Researcher: An aspartate, the first of three at alternating positions along a strand, marks the site on our target, an HMA domain-containing protein from Clostridiaceae. The binder is an antibody Fv, with heavy chain (HC) and light chain (LC) each numbered sequentially.

The target sequence is: MKEYSFRVPSMHDETSAKEIASIISGIRGIQDVDVDYQEGTVNVYYDENQVIKDKIKYTVEKKGFKVDD

The starting design is: VH: EVQLLESGGGLVQPGGSLRLSCAASGFTVRSNKMGWVRQAPGKGLEWVSSISRGNGYPYYADSVKGRFTISRDNSKNTLYLQMNSLRAEDTAVYYCAKTLSPSQPNTFEYWGQGTLVTVSS VL: DIQMTQSPSSLSASVGDRVTITCRASQYISTNLNWYQQKPGKAPKLLIYSASSLQSGVPSRFSGSGSGTDFTLTISSLQPEDFATYYCQQGNSIPLTFGQGTKVEIK

In silico complex, binder last:
């Protein structure tokens, strides 16, 4: 299991935090998602046998959120 | 010193509700992934629910999804498990647990002493 | 879901014996395997995390090994306080799952 940590500068409230957590948690192989909109941080724990880091980034960006890693 | 103290267990009829509390000390609940694990009398351990650190994304076992809600009150440093639509198979000792670290988010380092929930007609 | 199968379900042993408990995952879990000890009426206690890392305060007679699907907990010289039930647990994938437990009894 691996960790991917990044920031989403546009994430400013609980609503956007829940949306980002939901987007990431819908990806097969995601094991845990820690989102903190006050710090603008996202920590993702994933099963590297099912998903790669780039899919996590792509999926978040596809939904219109800029990923700053 | 890390301590976890569960409360709110008891006897309830099927279809009833209970809310379990877990008062934490020695660490902050917001900064740690927390979980509930249950053990039916004479049986093994079963994971029930976890809540991520930070803004708290919840996870549930399929057997409780839609009926149980994990939550926390960061100002009281307390974890909750709201249990609705209780069934006989929910009868168990319920343990609150703290995970080890961000790099070990599914390892339960510290456990409370448990609170018994009995669901019986 | 990942099924965790422990062997044996129970065993009897004498103080000073070397005890080996195995745990098999139905799918690859890398080293995401934990071991817990539970005494009657008490909460579980973490012994080993990440397959082989000893938790702080756990005696060095406990050791863990394995990777992938096959894992072993070893007690090198069984002590009176080691009579308990032992559980493995995979932390690789939700839902988190435990083995059925292994009861270690005094002979």
């Amino acid at each position: 299991m691996k960790e991917y940590s990044f920031r989403v500068p546009s994430m400013h409230d609980e609503t956007s935090a829940k949306e980002i957590a939901s987007i990431i948690s819908g990806i097969r192989g995601i094991q845990d998602v820690d989102v903190d909109y006050q710090e603008g941080t996202v920590n993702v724990y994933y099963d590297e046998n099912q998903v790669i880091k780039d899919k996590i980034k792509y999926t978040v960006e596809k939904k219109g959120f800029k990923v700053d890693d | 010193e890390v301590q976890l103290l569960e409360s709110g267990g008891g006897l309830v009829q099927p279809g009833g509700s209970l809310r379990l509390s877990c008062a934490a000390s020695g660490f902050t609940v917001r900064s740690n992934k927390m979980g509930w694990v249950r053990q039916a009398p004479g049986k093994g351990l079963e994971w029930v629910s976890s809540i991520s650190r930070g803004n708290g994304y919840p996870y549930y076992a399929d057997s409780v999804k839609g009926r149980f809600t994990i939550s926390r009150d960061n100002s009281k440093n307390t974890l909750y498990l709201q249990m609705n639509s209780l069934r006989a198979e929910d009868t168990a000792v319920y343990y609150c647990a703290k995970t080890l670290s961000p790099s070990q988010p599914n390892t339960f380092e510290y456990w409370g002493q448990g609170t018994l929930v009995t669901v019986s007609s | 879901d990942i099924q965790m199968t422990q062997s044996p379900s129970s065993l009897s042993a004498s103080v000073g014996d070397r005890v080996t408990i195995t745990c098999r995952a139905s799918q690859y879990i890398s080293t995401n395997l934990n071991w817990y000890q539970q005494k009657p009426g008490k909460a579980p206690k973490l012994l080993i995390y990440s397959a082989s890392s000893l938790q702080s305060g756990v005696p060095s007679r406990f050791s863990g090994s394995g990777s992938g699907t096959d894992f072993t907990l070893t007690i090198s010289s069984l002590q009176p306080e080691d009579f308990a039930t032992y559980y493995c647990q995979q932390g690789n994938s939700i839902p988190l799952t435990f083995g059925q437990g292994t009861k270690v009894e005094i002979k």

Modeller: Those aspartates are the target's D32, D34 and D36, initially paired with HC K33, R53 and R30, respectively. All structures and binding effects here are computed, and none has been tested by experiment.

Researcher: In the first trial, which way does affinity move with HC P105→V?

Modeller: It is predicted to stay about level. In CDR-H3, proline lies against the target's M1 and Y45, whereas valine touches Q31 and D32, and HC R30 loses its salt bridge to D36. The changes may roughly cancel, and the starting design remains the running best.

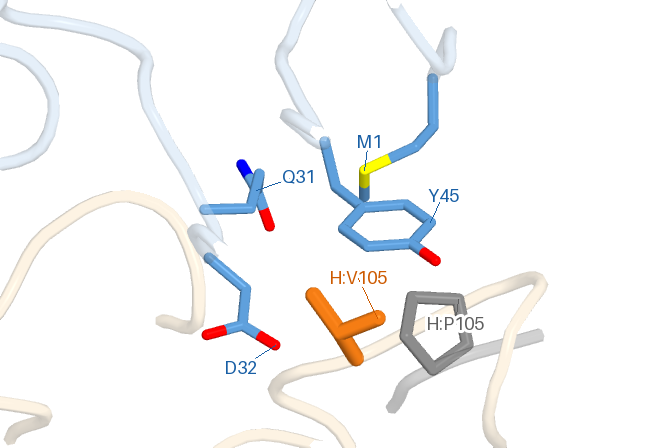
HC P105→V near target M1, Q31, D32 and Y45, with the old side chain gray, the new one orange and target residues blue. The close-ups each come from a single predicted structure, whose polar contacts are dashed; the description keeps to bonds found in a majority of the models.

Researcher: Predict how HC P102→R affects complex formation.

Modeller: It is predicted to be essentially unaffected. Both side chains rest on the target's Y45 from CDR-H3, and arginine finds no salt bridge, so its charge seems to add little. Proline stays.

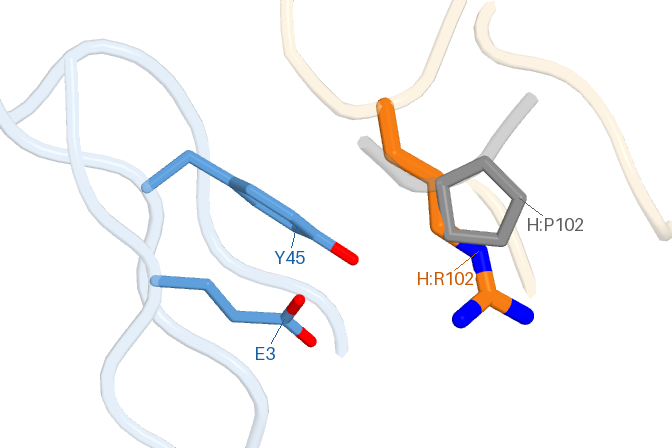
HC P102→R near target E3 and Y45.

Researcher: Do HC K33→N and Y59→I together damage binding?

Modeller: They do; predicted binding suffers badly, and no reliable pose emerges. K33 in CDR-H1 pairs with the target's D32, and Y59 in CDR-H2 hydrogen-bonds to the backbone of target V33. Asparagine lacks the charge and isoleucine the hydroxyl, so either loss could be responsible.

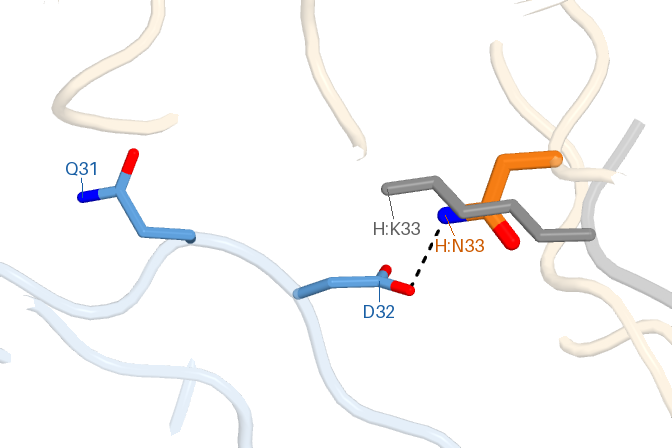
HC K33→N near target Q31 and D32.

Researcher: Is HC S31→N with N55→D worth pursuing?

Modeller: Not for binding, which is predicted to be about unchanged. Neither residue at HC 31 makes steady contact. In CDR-H2, aspartate keeps asparagine's backbone bonds along the target's V35 to Y37 and adds packing on D36, though that brings like charges close. Neither substitution is kept here.

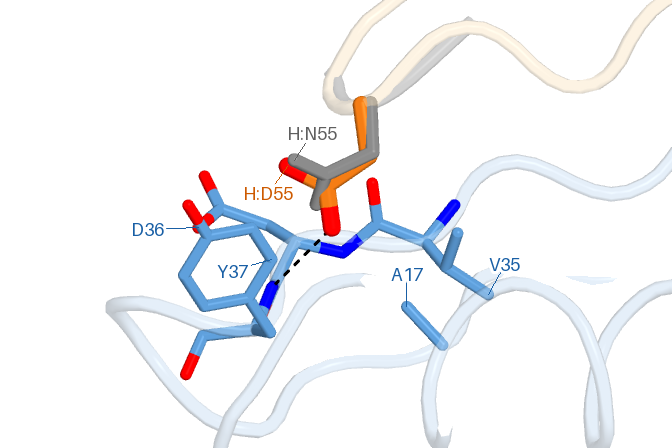
HC N55→D near target V35, D36 and Y37.

Researcher: Should LC N32→Y with N92→H bind worse than the running best?

Modeller: No, it is predicted to bind better, and both substitutions carry forward. The asparagines only graze the target. LC Y32, in CDR-L1, hydrogen-bonds to the backbone of target M1 and packs against M1, Q31 and D47. LC H92, in CDR-L3, bonds to D47 and, through its backbone, to Q31. The larger polar rings plausibly span a gap, though their shares cannot be separated.

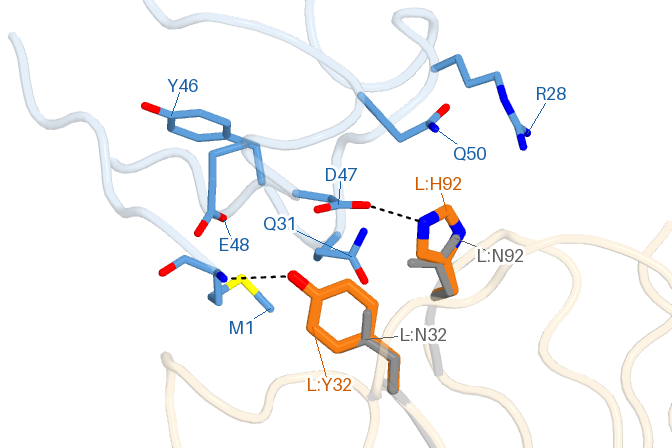
LC N32→Y and N92→H near target M1, Q31 and D47, with the old binder laid onto the new pose.

Researcher: Categorise HC N55→S with P102→I by its effect on affinity.

Modeller: Affinity-reducing, in the prediction. Serine holds only the target's V35, giving up asparagine's contacts with D36, Y37 and Q38, while isoleucine still meets Y45. That points toward the shorter side chain at HC 55, without isolating it.

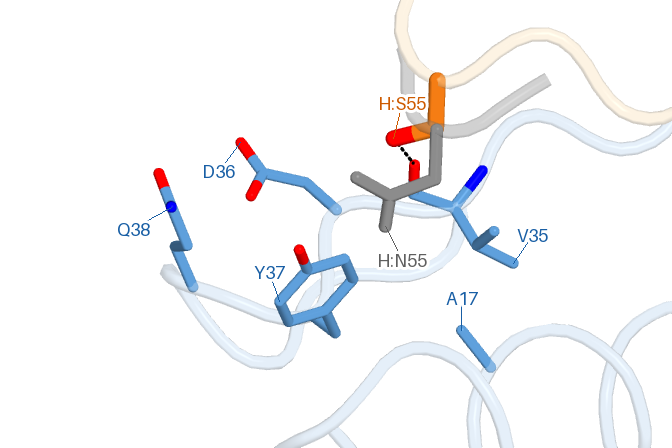
HC N55→S near target V35, D36, Y37 and Q38.

Researcher: Where does affinity go with HC S52→T?

Modeller: Steeply downward in the model, with no dependable pose. This CDR-H2 serine hydrogen-bonds to the target's D32 and the V33 backbone. Threonine keeps a hydroxyl, so its extra methyl probably crowds a tight spot or turns that hydroxyl away.

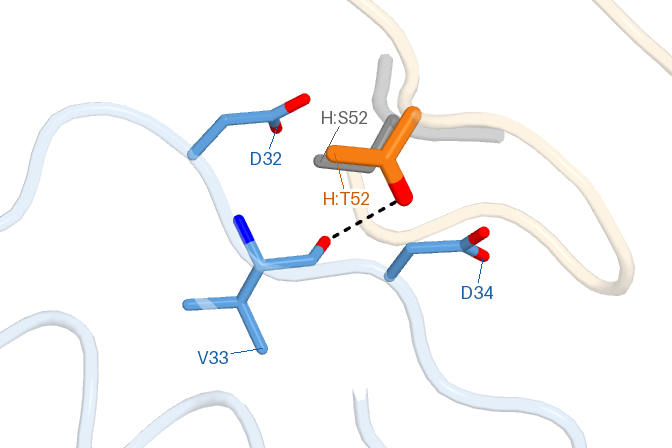
HC S52→T near target D32, V33 and D34.

Researcher: What do you predict for complex formation with HC S52→K?

Modeller: It is predicted to be strongly disfavoured, and the pose becomes uncertain. Lysine might seem to suit the target's aspartates, but it cannot reproduce serine's short-range bonds to D32 and V33. As with threonine, fit is the likely problem.

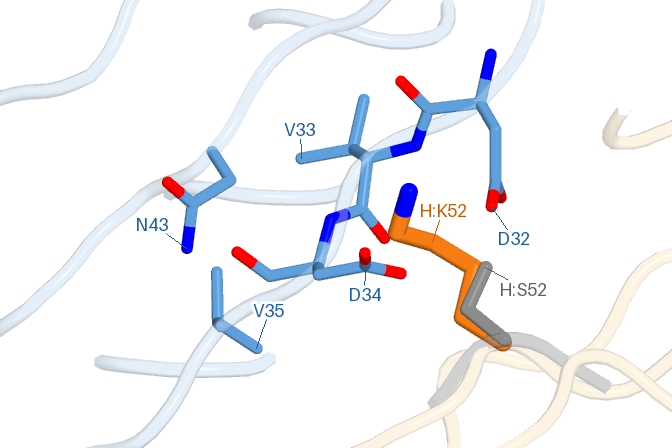
HC S52→K near target D32, V33 and D34, with the variant laid onto the earlier pose.

Researcher: Assess whether HC R53→W with P102→W harms binding.

Modeller: It does, severely, according to the model, which cannot place the binder with confidence. R53 in CDR-H2 forms a salt bridge with the target's D34 and a hydrogen bond with Y45, where HC P102 also packs. The lost charge or crowding by the large rings could explain it.

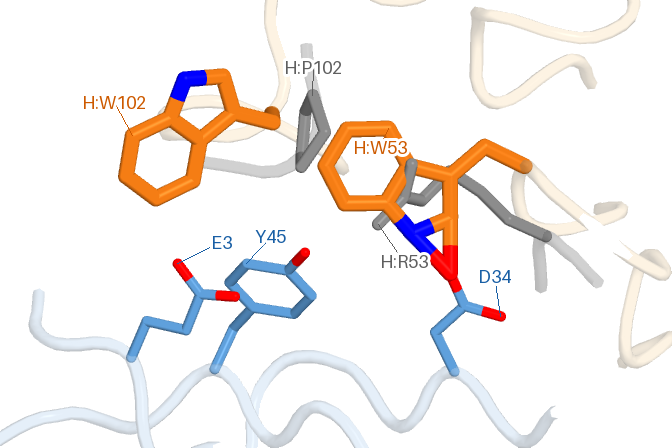
HC R53→W and P102→W near target E3, D34 and Y45.

Researcher: Does HC R53→Y with S103→V merit pursuing?

Modeller: No, it is predicted to bind far worse, without a trustworthy pose. HC S103 in CDR-H3 only brushes the target's M1 and Y45, whereas tyrosine at HC 53 forfeits the salt bridge to D34. I suspect that loss, though valine may contribute.

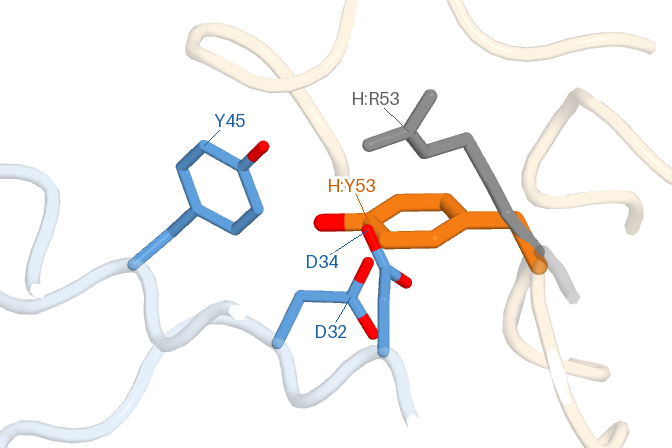
HC R53→Y near target D32, D34 and Y45, with the variant laid onto the earlier pose.

Researcher: Would HC S52→T with LC S93→D fall below the running best?

Modeller: Yes, far below in predicted binding, and no clear pose forms. LC S93 in CDR-L3 has no lasting target contact. Threonine alone already has this effect, presumably by disturbing the bonds to target D32 and V33, so we learn little about the aspartate.

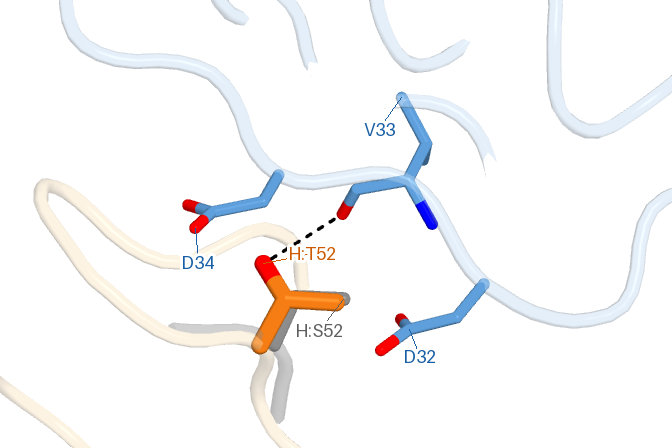
HC S52→T near target D32, V33 and D34.

Researcher: How would you categorise HC N55→D alone?

Modeller: As affinity-enhancing in the model, so it joins the running best. Aspartate preserves the packing and backbone bonds along the target's V35 to Y37, but loses a bond to Q38 and sits near the like-charged D36. These contacts do not explain the gain. Its earlier neutral trial includes HC S31→N and lacks the LC substitutions, so context may matter.

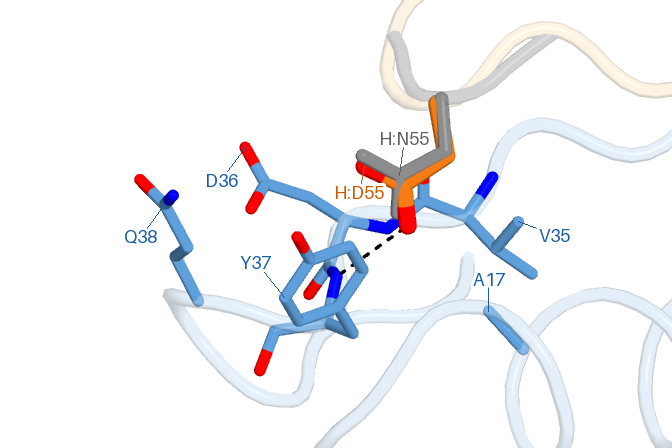
HC N55→D near target V35, D36, Y37 and Q38.

Researcher: Which direction does affinity take with HC R53→T and Y59→D?

Modeller: Sharply downward, the model predicts, with no settled pose. Threonine cannot form the salt bridge to target D34. Aspartate replaces a tyrosine bonded to target D32 and V33, and brings negative charge toward an acidic strand. Either could be costly.

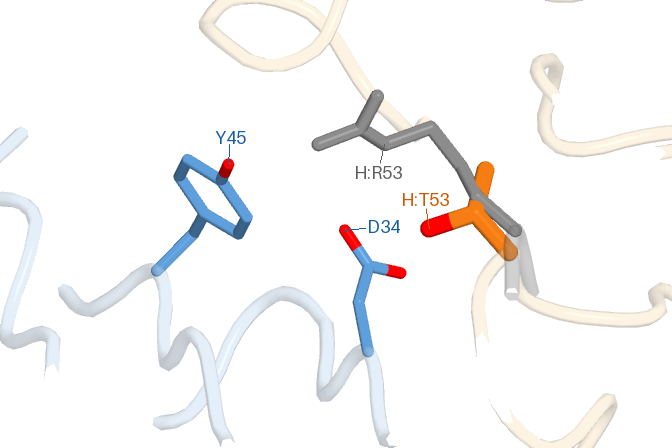
HC R53→T near target D34 and Y45, with the variant laid onto the earlier pose.

Researcher: Predict the effect of HC Y57→N on complex formation.

Modeller: It is predicted to be heavily disfavoured. This CDR-H2 tyrosine covers A21 and S22 on the target's helix and hydrogen-bonds to S25; asparagine reaches only A21. HC K33 gains a bond to the target's Q31 backbone, but HC R30 loses its bridge to D36 and HC R53 its backbone bond to D34. The ring may therefore steady the wider interface.

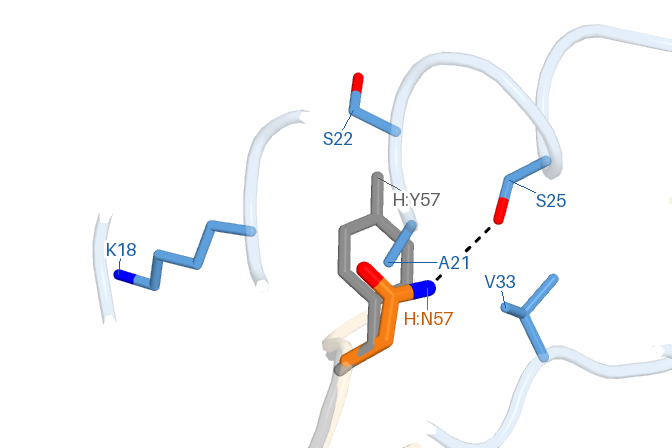
HC Y57→N near target A21, S22 and S25.

Researcher: Does HC G54→K damage binding?

Modeller: It doesn't; predicted binding improves, and the lysine is kept. Glycine in CDR-H2 hardly reaches the target's V35, while lysine lies against D36. Added packing and positive charge near the acidic strand probably help, although no salt bridge appears.

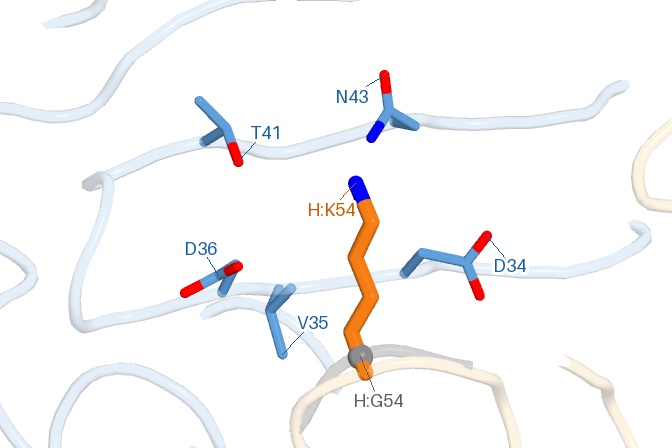
HC G54→K near target D34, V35, D36 and N43.

Researcher: Is HC S103→R with LC I94→H worth taking further?

Modeller: Yes, it is predicted to bind better and becomes the running best. Where serine skims the target's M1, arginine forms a salt bridge with E3 and packs on Y45. LC 94, in CDR-L3, goes from no steady contact to grazing Q31. LC Y28 and H92 gain packing on target Q50 and D47, while HC Y57 loses its bond to S25. Arginine looks the likelier contributor, but is not tested alone.

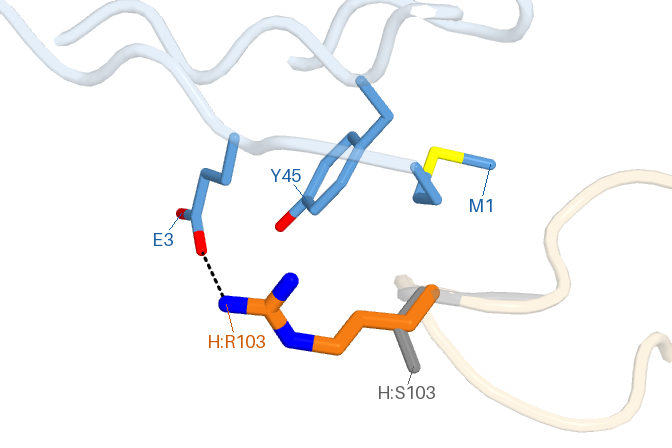
HC S103→R near target M1, E3 and Y45.

Researcher: Should HC R53→M with Y59→E bind worse than the running best?

Modeller: Yes, much worse in the prediction, which yields no convincing pose. Methionine is long but cannot pair with the charge on target D34. Glutamate removes tyrosine's hydroxyl, bonded to target D32 and V33, and may repel D32. The two effects cannot be separated.

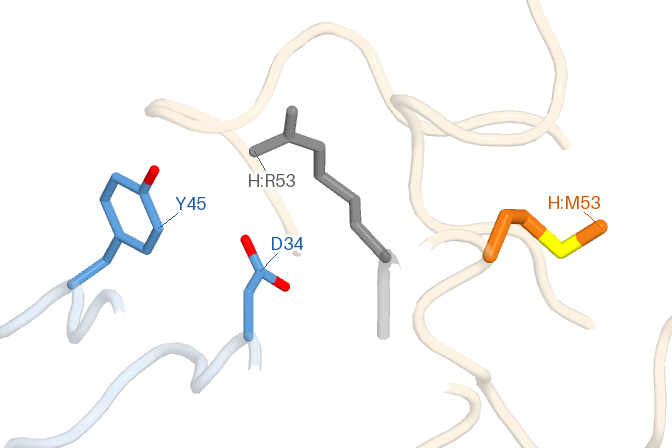
HC R53→M near target D34 and Y45, with the variant laid onto the earlier pose.

Researcher: Categorise HC P105→G with LC H92→R.

Modeller: Strongly affinity-reducing, as modelled. Glycine loses proline's packing on the target's M1 and D32 and may loosen CDR-H3. Arginine forms a salt bridge with D47 but drops the bond to Q31. Some contacts appear elsewhere, yet HC Y59, HC N106 and LC Y28 lose hydrogen bonds to target V33, Q31 and N49, respectively. The new charge pair apparently cannot compensate.

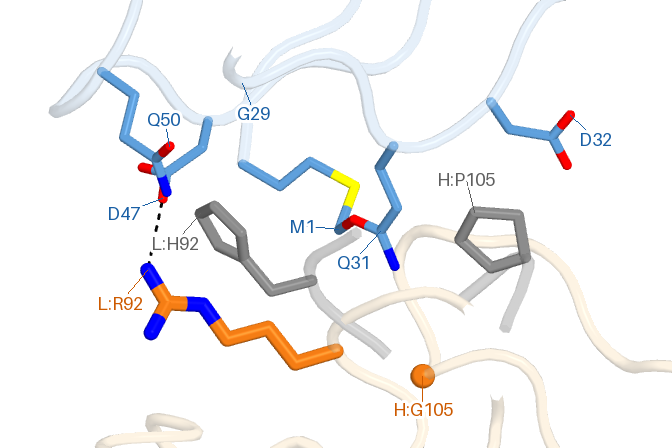
LC H92→R and HC P105→G near target M1, Q31, D32 and D47.

Researcher: Which design is best overall?

Modeller: The one carrying HC G54→K, N55→D and S103→R with LC N32→Y, N92→H and I94→H. It is predicted to bind far better than the start, with a confidently modelled interface.

Its sequence is: VH: EVQLLESGGGLVQPGGSLRLSCAASGFTVRSNKMGWVRQAPGKGLEWVSSISRKDGYPYYADSVKGRFTISRDNSKNTLYLQMNSLRAEDTAVYYCAKTLSPRQPNTFEYWGQGTLVTVSS VL: DIQMTQSPSSLSASVGDRVTITCRASQYISTYLNWYQQKPGKAPKLLIYSASSLQSGVPSRFSGSGSGTDFTLTISSLQPEDFATYYCQQGHSHPLTFGQGTKVEIK

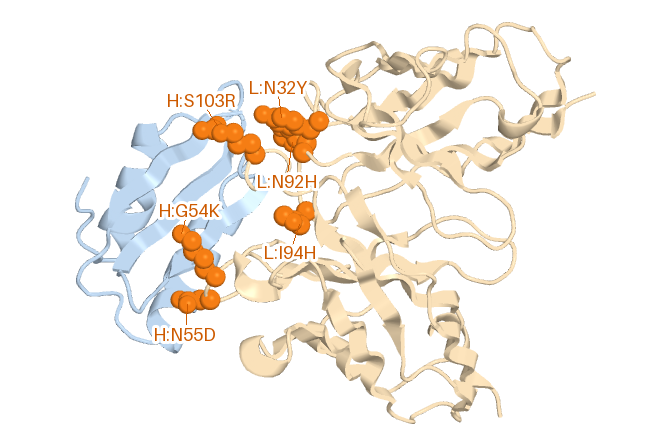
The final complex, with the target pale blue, the binder pale orange and side chains that differ from the start as orange spheres.

Researcher: What does this target want from a binder?

Modeller: The predictions favour positive side chains facing its acidic residues: HC K33 at D32, R53 at D34, R30 and K54 at D36, and R103 at E3. Along the strand, they favour a small serine at HC 52, a hydrogen-bonding tyrosine at HC 59 and aspartate at HC 55, where backbone bonds hold. HC Y57 supplies a ring against the helix, HC P102 and P105 supply packing, and polar rings at LC 32 and 92 engage the target's M1, Q31 and D47.

They argue against enlarging HC 52 or shortening HC 57. Replacing HC K33, R53 or Y59 also looks risky, as does HC P105→G with LC H92→R, though that evidence comes only from paired substitutions. Positive charge seems to help only where it fits without disturbing the existing hydrogen bonds.